User: The target is a bacterial DUF4911 domain-containing protein, and the binder is a nanobody.

Target sequence: MATNCGTSETIKQRYRVDRSKIAFLRFIIEAYDGLAILTTLDSEAGFIELRIAPGCVRDVETILEDLEHDIMMEKVEI

Starting nanobody: EVQLVESGGGLVQPGGSLRLSCAASGFISSFPITAWYRQAPGKGRELVAGITSSGSTYYADSVKGRFTISRDNAKNTLYLQMNSLRPEDTAVYYCAAHGLVRERGRIPYHWGQGTLVTVSS

Modelled complex:
């Protein structure tokens, strides 16, 4: 969901990542205007949520696939 | 096509400084991120510093406070000022540009050929 009060929807995906790399991940993701917003759910445990714009899931997943060589991350079902 | 050429590497004593340059032959301003990575012999690459088109920066903890990234869009050049160098900073340093293609698909990745920095007494 892109807005709090509208009918727009975003795609939420959650990950557990190396907590020392959250800032790097945010830097990369949010540099691409309009793709996604990263929210830290638990900085100690490394849980984050990506709120992905409609139609952008593949682009975001491509970025994450490229980063998996440098950052431990696993998709979580929470 | 964008080509990236690094320069400024060399041999320097611990505590010394170097300034790396990365000259681009294309429209580097079209990339959301330009960055410096490094790779020590026999190790994986790591991100050292990055800068977005809007000027936001990122630094790895190991270089924070010692390295400064900057970009001159008019000259299509990315810089890395490296101060207080340590032997563990020895690596080949690569300039990279990260982009997004208009049509769905892989994000374009452009890399230079690297410039060697050796920090040794």
């Amino acid at each position: 969901m892109a807005t709090n009060c509208g009918t727009s929807e975003t795609i939420k995906q959650r990950y557990r990542v190396d907590r020392s790399k959250i800032a790097f991940l945010r830097f990369i993701i949010e540099a691409y205007d309009g793709l996604a917003i990263l929210t830290t759910l638990d900085s100690e445990a490394g849980f984050i949520e990506l709120r992905i714009a409609p139609g952008c899931v593949r682009d975001v997943e491509t970025i994450l696939e490229d980063l998996e060589h440098d950052i431990m991350m696993e998709k979580v079902e929470i | 096509e964008v080509q990236l050429v690094e320069s400024g590497g060399g041999l320097v004593q611990p505590g010394g400084s170097l300034r790396l340059s990365c000259a681009a032959s294309g429209f580097i301003s079209s990339f959301p991120i330009t960055a410096w990575y490094r790779q020590a012999p026999g190790k994986g690459r790591e991100l050292v510093a990055g800068i977005t088109s809007s000027g936001s920066t990122y630094y790895a903890d190991s270089v924070k406070g010692r390295f400064t990234i900057s970009r001159d869009n008019a000259k299509n050049t990315l810089y890395l000022q490296m101060n207080s160098l340590r032997p563990e900073d020895t690596a080949v340093y690569y300039c990279a540009a990260h982009g997004l293609v208009r049509e769905r698909g892989r994000i374009p990745y452009h890399w230079g050929q690297g410039t060697l920095v050796t920090v040794s007494s």

Where does the nanobody sit?

Reply: On a mostly helical surface. The target's Ala23, Phe24, Phe27, Ile28, Ala31 and Tyr32 form a hydrophobic patch that meets CDR1, CDR2 and framework Leu47, while CDR3 reaches the target helix carrying Thr62, Ile63 and Asp66. Numbering is sequential along each chain, not by an antibody scheme. All structures and outcomes here are computed predictions, so real binding may differ.

User: What happens with tyrosine in place of the nanobody's Gly50, methionine in place of Thr57 and tyrosine in place of Gly105?

Reply: Gly50 and Thr57 graze target Phe27, and Gly105 grazes target Thr62. The variant ranks lower, so the starting design remains the template, the design on which mutations are made. No reliable binding arrangement emerges. Rings may be too bulky where the glycines sit, though no single mutation can be blamed.

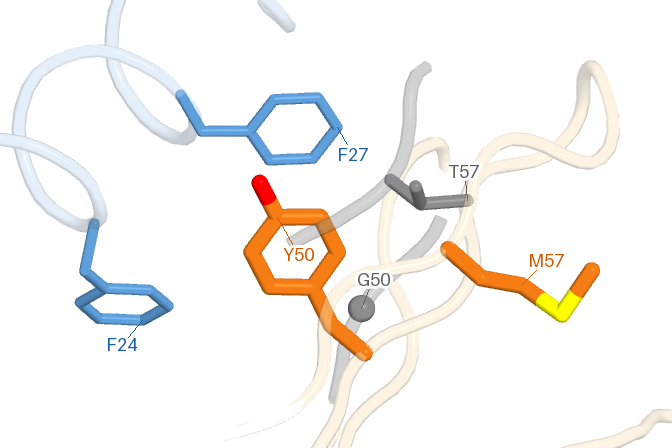
Tyrosine in place of Gly50 and methionine in place of Thr57, with old side chains gray, new ones orange, and target Phe24 and Phe27 blue. The close-ups each come from a single predicted structure, whose polar contacts are dashed; the text counts only contacts that most of the models share.

User: What about serine in place of Thr52 and valine in place of Ile107?

Reply: Thr52 in CDR2 rests against target Phe27 and Ala31, and Ile107 in CDR3 against target Ile63. Predicted affinity rises, and both mutations enter the template. Ser52 keeps only Ala31, while Val107 spans the target's Thr62, Ile63 and Asp66. Smaller side chains may seat the loops better, outweighing a lost salt bridge between nanobody Arg106 and target Asp66.

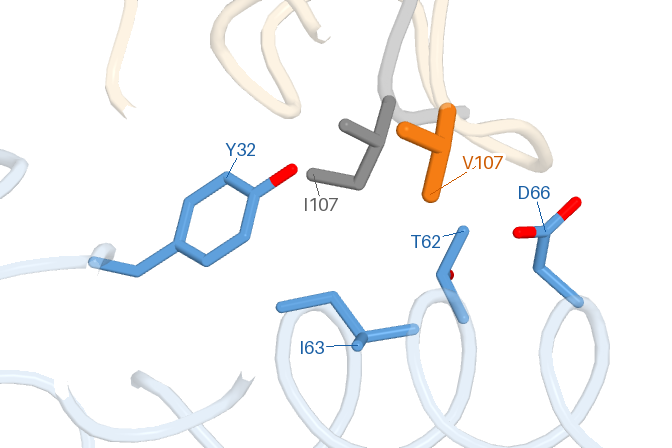
Valine in place of Ile107, with target Tyr32, Thr62, Ile63 and Asp66.

User: And valine in place of Ile33, with methionine in place of Leu100?

Reply: Ile33 in CDR1 covers target Phe27, Ile28 and Ala31, while Leu100 in CDR3 brushes target Tyr32. The ranking hardly moves, and the template stays. Val33 gives up Ala31, and Met100 has no lasting contact. Gains elsewhere, including a salt bridge from nanobody Arg45 to target Asp70, may compensate.

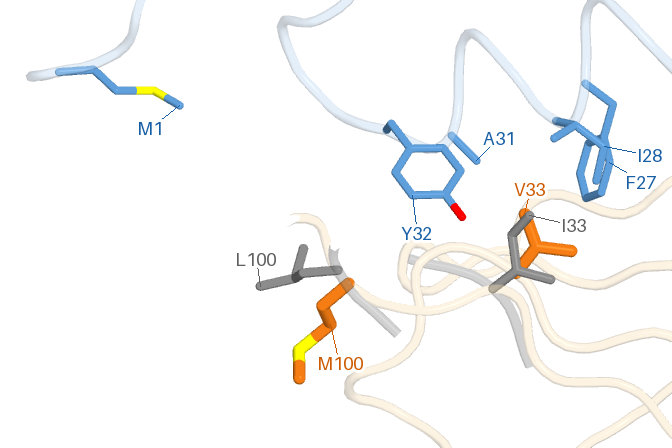
Valine in place of Ile33 and methionine in place of Leu100, with target Phe27, Ile28, Ala31 and Tyr32.

User: How does asparagine in place of both Tyr58 and Gly105 fare?

Reply: Tyr58 in CDR2 lies across target Ala23, Phe24 and Phe27, and Gly105 skims target Thr62. The predicted effect is negative. Asn58 loses Ala23, Asn105 finds no stable partner, and the nanobody shifts, taking its Val107 off target Ile63 and Asp66. A small amide probably covers the hydrophobic patch less well than a ring, although either mutation could be responsible.

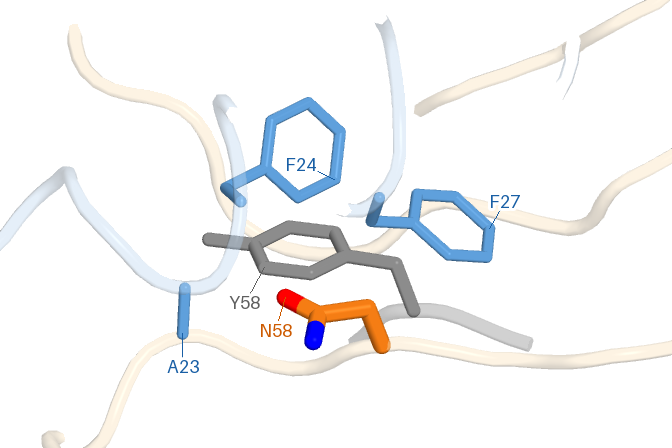
Asparagine in place of Tyr58, with target Ala23, Phe24 and Phe27.

User: What does arginine in place of Gly99 do?

Reply: Gly99 in CDR3 makes a backbone hydrogen bond to target Tyr32. Predicted affinity falls. Arg99 only grazes that tyrosine, and the bond is gone. Nanobody Leu100 gains contacts while Val101 loses some, which suggests that glycine allows a loop shape that arginine disturbs.

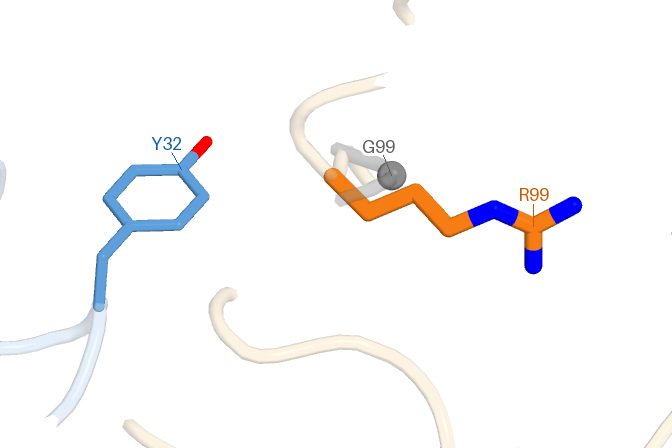
Arginine in place of Gly99, with target Tyr32.

User: And glutamine in place of His98?

Reply: His98 in CDR3 touches target Tyr32 only lightly. This variant ranks higher and becomes the template. Gln98 forms a hydrogen bond to Tyr32, probably because its flexible amide reaches a position that the histidine ring cannot.

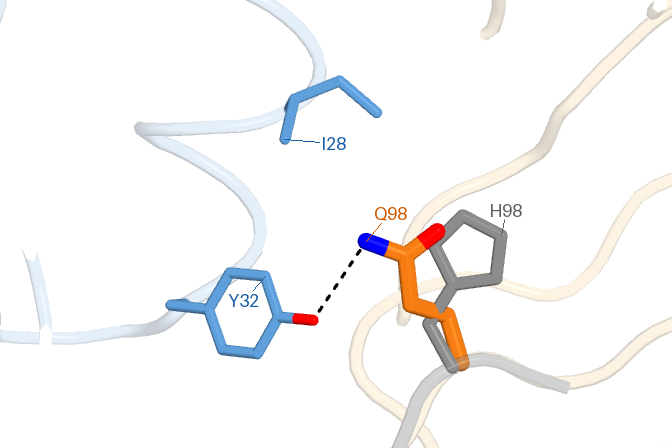
Glutamine in place of His98, with target Ile28 and Tyr32.

User: What about serine in place of Gly99, valine in place of Leu100 and isoleucine in place of Arg106?

Reply: Gly99 has its backbone bond to target Tyr32, which Leu100 brushes, and Arg106 now just reaches target Thr62. Predicted affinity falls sharply. The nanobody repositions, with Ile106 against the target's Tyr32, Leu35, Asp59 and Ile63, while its own Ser99, Val100 and Val101 lose contacts. The new packing apparently cannot replace the original loop arrangement.

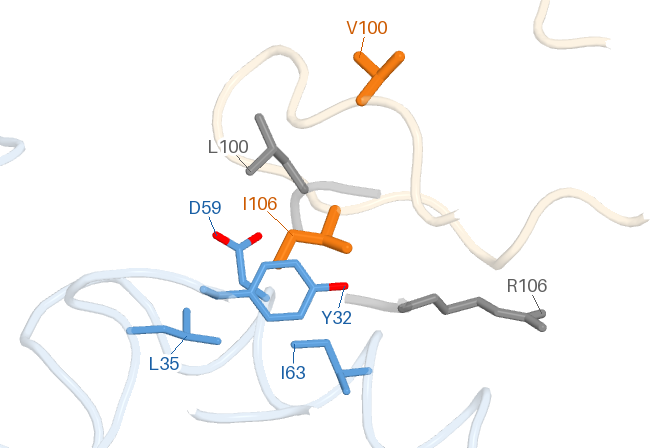
Isoleucine in place of Arg106 and valine in place of Leu100, with the old binder overlaid on the new pose beside target Tyr32, Leu35, Asp59 and Ile63.

User: How about alanine in place of Pro32 and lysine in place of Arg106?

Reply: Pro32 in CDR1 sits against target Ala31 and Tyr32, and Arg106 skims target Thr62. The variant ranks far lower. Ala32 retains only Tyr32, Lys106 stays marginal, and nanobody Tyr109 loses its hydrogen bond to target Asp66. This variant alone cannot separate the two mutations.

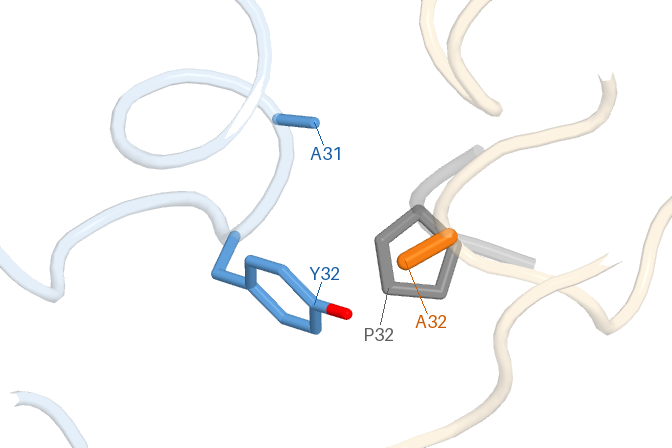
Alanine in place of Pro32, with target Ala31 and Tyr32.

User: What follows from tyrosine in place of Ile51 and aspartate in place of Leu100?

Reply: Ile51 in CDR2 has slight contact with target Phe27, as Leu100 does with target Tyr32. The predicted effect is negative. Tyr51 remains peripheral, Asp100 settles against Tyr32, and hydrogen bonds appear elsewhere, so the contacts do not explain the decline.

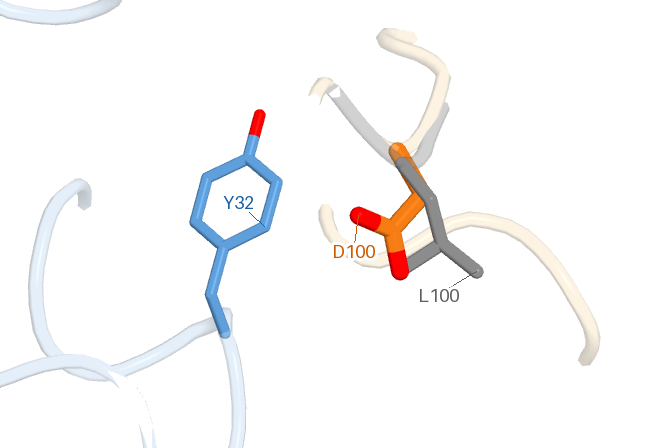
Aspartate in place of Leu100, with target Tyr32.

User: And alanine in place of Pro32 by itself?

Reply: The proline again starts against target Ala31 and Tyr32. Predicted affinity falls steeply, so this mutation is costly even without the lysine. Ala32 keeps Tyr32 but loses Ala31. Beyond that small loss of contact, proline's rigid ring may be holding CDR1 in shape.

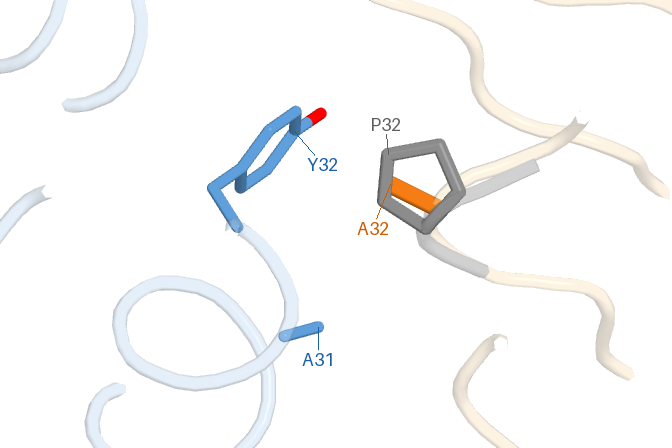
Alanine in place of Pro32, beside target Ala31 and Tyr32.

User: What about leucine in place of the nanobody's Ile28, aspartate in place of Val101 and alanine in place of Glu103?

Reply: Ile28 in CDR1 has no regular partner. In CDR3, Val101 lies against target Tyr32, Asp59, Thr62 and Ile63, and Glu103 makes a backbone hydrogen bond to that aspartate. The predicted effect is positive, and all three join the template. None of the new residues holds a target contact, but nanobody Leu100 now covers target Tyr32, Asp59 and Thr62. The loop may rearrange so that leucine takes over from valine, though each mutation's share is unknown.

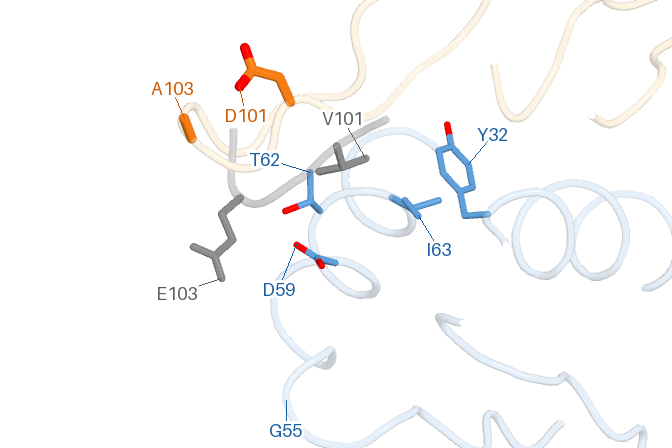
Aspartate in place of Val101 and alanine in place of Glu103, with target Tyr32, Asp59, Thr62 and Ile63.

User: How does tyrosine in place of Phe31 fare?

Reply: Phe31 in CDR1 makes no consistent target contact. Predicted affinity is about level, and the template stays. Tyr31 makes none either, so its hydroxyl probably has nothing to engage.

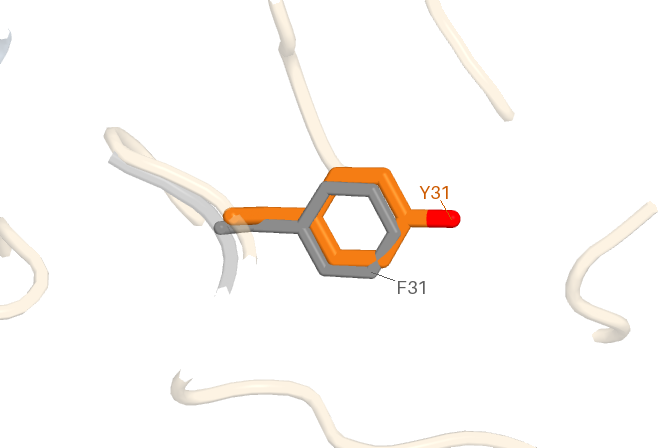
Tyrosine in place of Phe31, with no target residue near enough to draw.

User: What about tryptophan in place of Pro32, phenylalanine in place of Ser56 and valine in place of Tyr58?

Reply: Pro32 now rests on target Tyr32 alone, Ser56 grazes target Phe27, and Tyr58 spans target Ala23, Phe24 and Phe27. The predicted effect is strongly negative. Trp32 reaches the target's Met1, Thr3, Tyr32 and Asp33, but Phe56 stays marginal and Val58 keeps only Phe27. Losing the proline, the tyrosine ring or both plausibly outweighs tryptophan's wider reach.

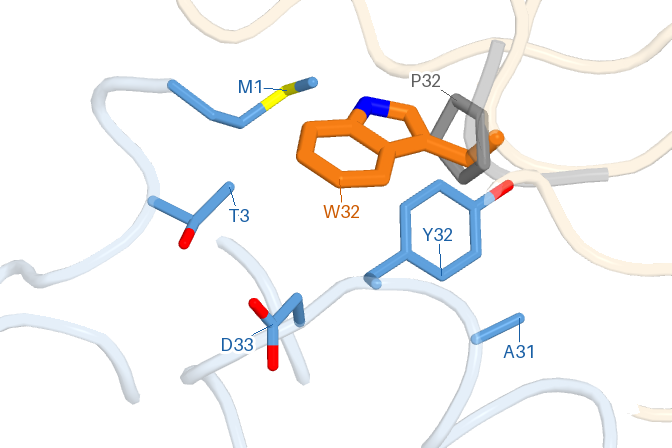
Tryptophan in place of Pro32, with target Met1, Thr3, Ala31, Tyr32 and Asp33.

User: And tryptophan in place of Arg102?

Reply: Arg102 in CDR3 lies against target Asp59 and forms a salt bridge with it. This variant ranks much lower. Trp102 still touches the aspartate but cannot pair with its charge, which is the likely cost.

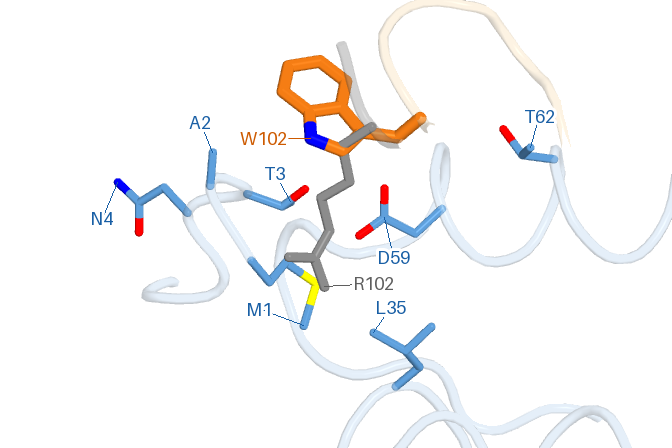
Tryptophan in place of Arg102, with target residues including Leu35, Asp59 and Thr62.

User: What happens with asparagine in place of Ser30 and tyrosine in place of Phe31?

Reply: Neither CDR1 residue engages the target steadily. The predicted effect is roughly neutral, leaving the template as it is. The replacements also stay clear, which probably explains the tolerance.

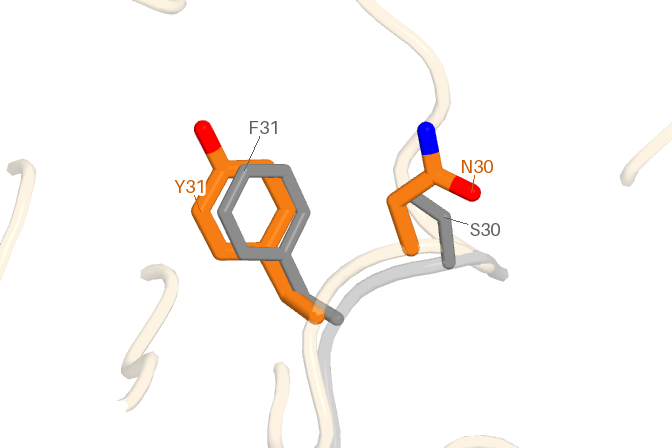
Asparagine in place of Ser30 and tyrosine in place of Phe31, with no target residue near enough to draw.

User: How about lysine in place of Ile33, alanine in place of Ser53 and aspartate in place of Gln98?

Reply: Ile33 covers target Phe27, Ile28 and Ala31, Ser53 brushes that alanine, and Gln98 hydrogen-bonds to target Tyr32. Predicted affinity falls a long way. The nanobody cannot be placed with confidence, so its new contacts are unknown. A charge on the hydrophobic patch and a shorter side chain facing Tyr32 are both plausible causes.

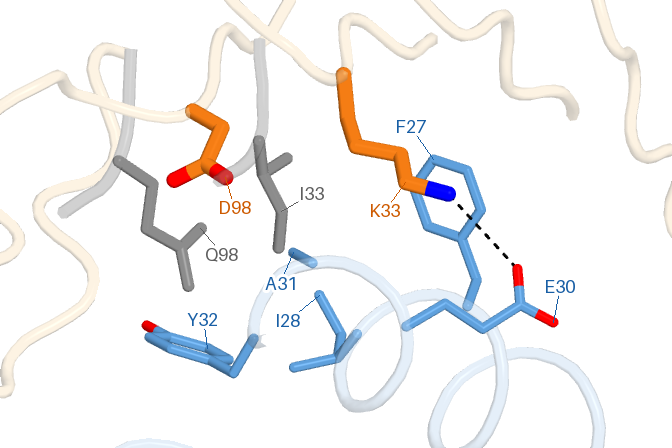
Lysine in place of Ile33 and aspartate in place of Gln98, with target Phe27, Ile28, Glu30, Ala31 and Tyr32.

User: And phenylalanine in place of Tyr58, with leucine in place of Arg102?

Reply: Tyr58 lies on target Ala23, Phe24 and Phe27, while Arg102 pairs with target Asp59. The variant ranks far lower. Phe58 keeps the same partners, but Leu102 touches Asp59 without a salt bridge, and nanobody Leu100 comes off target Asp59 and Thr62. As with tryptophan at 102, the missing charge is the likeliest cause, though the lost hydroxyl may contribute.

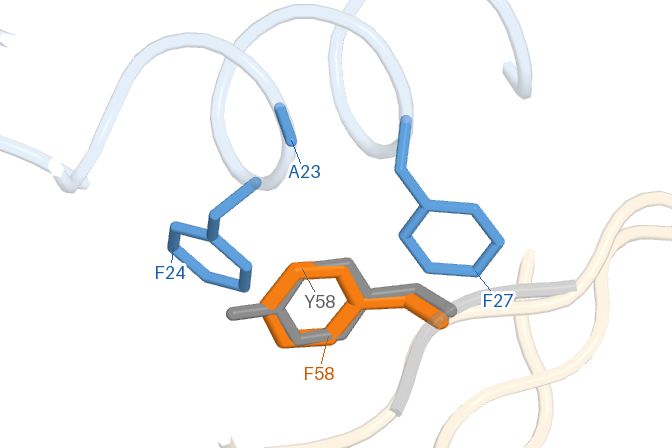
Phenylalanine in place of Tyr58, with target Ala23, Phe24 and Phe27.

User: Which design ranks highest overall?

Reply: The template carrying Leu28, Ser52, Gln98, Asp101, Ala103 and Val107. It ranks far higher than the start, and its interface is predicted with moderate confidence.

Final nanobody: EVQLVESGGGLVQPGGSLRLSCAASGFLSSFPITAWYRQAPGKGRELVAGISSSGSTYYADSVKGRFTISRDNAKNTLYLQMNSLRPEDTAVYYCAAQGLDRARGRVPYHWGQGTLVTVSS

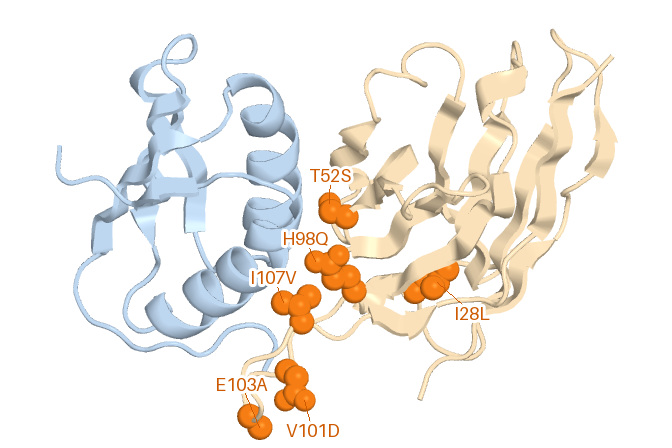
The final complex, with the target pale blue, the nanobody pale orange and side chains that differ from the start as orange spheres.

User: What does this target want from a binder?

Reply: The predictions favor nonpolar cover for the patch around target Phe24 and Phe27, supplied by the nanobody's aliphatic Ile33 and Leu47 and aromatic Tyr58. Around target Tyr32, they favor proline at nanobody position 32, glutamine's hydrogen bond at 98 and glycine's backbone bond at 99.

Along the target helix from Asp59 to Asp66, they favor the nanobody's hydrophobic Leu100, a positive Arg102 facing Asp59, and Tyr109 hydrogen-bonded to Asp66. Its compact Ser52 and Val107 are favored as a pair, while positions 30 and 31 tolerate the conservative mutations tried.

They argue against replacing the nanobody's Pro32 or Gly99, or removing the charge at 102. Less directly, combined mutations warn against losing the ring at 58, putting a charge at 33 or enlarging the glycines at 50 and 105. Extra contacts alone do not ensure higher predicted affinity.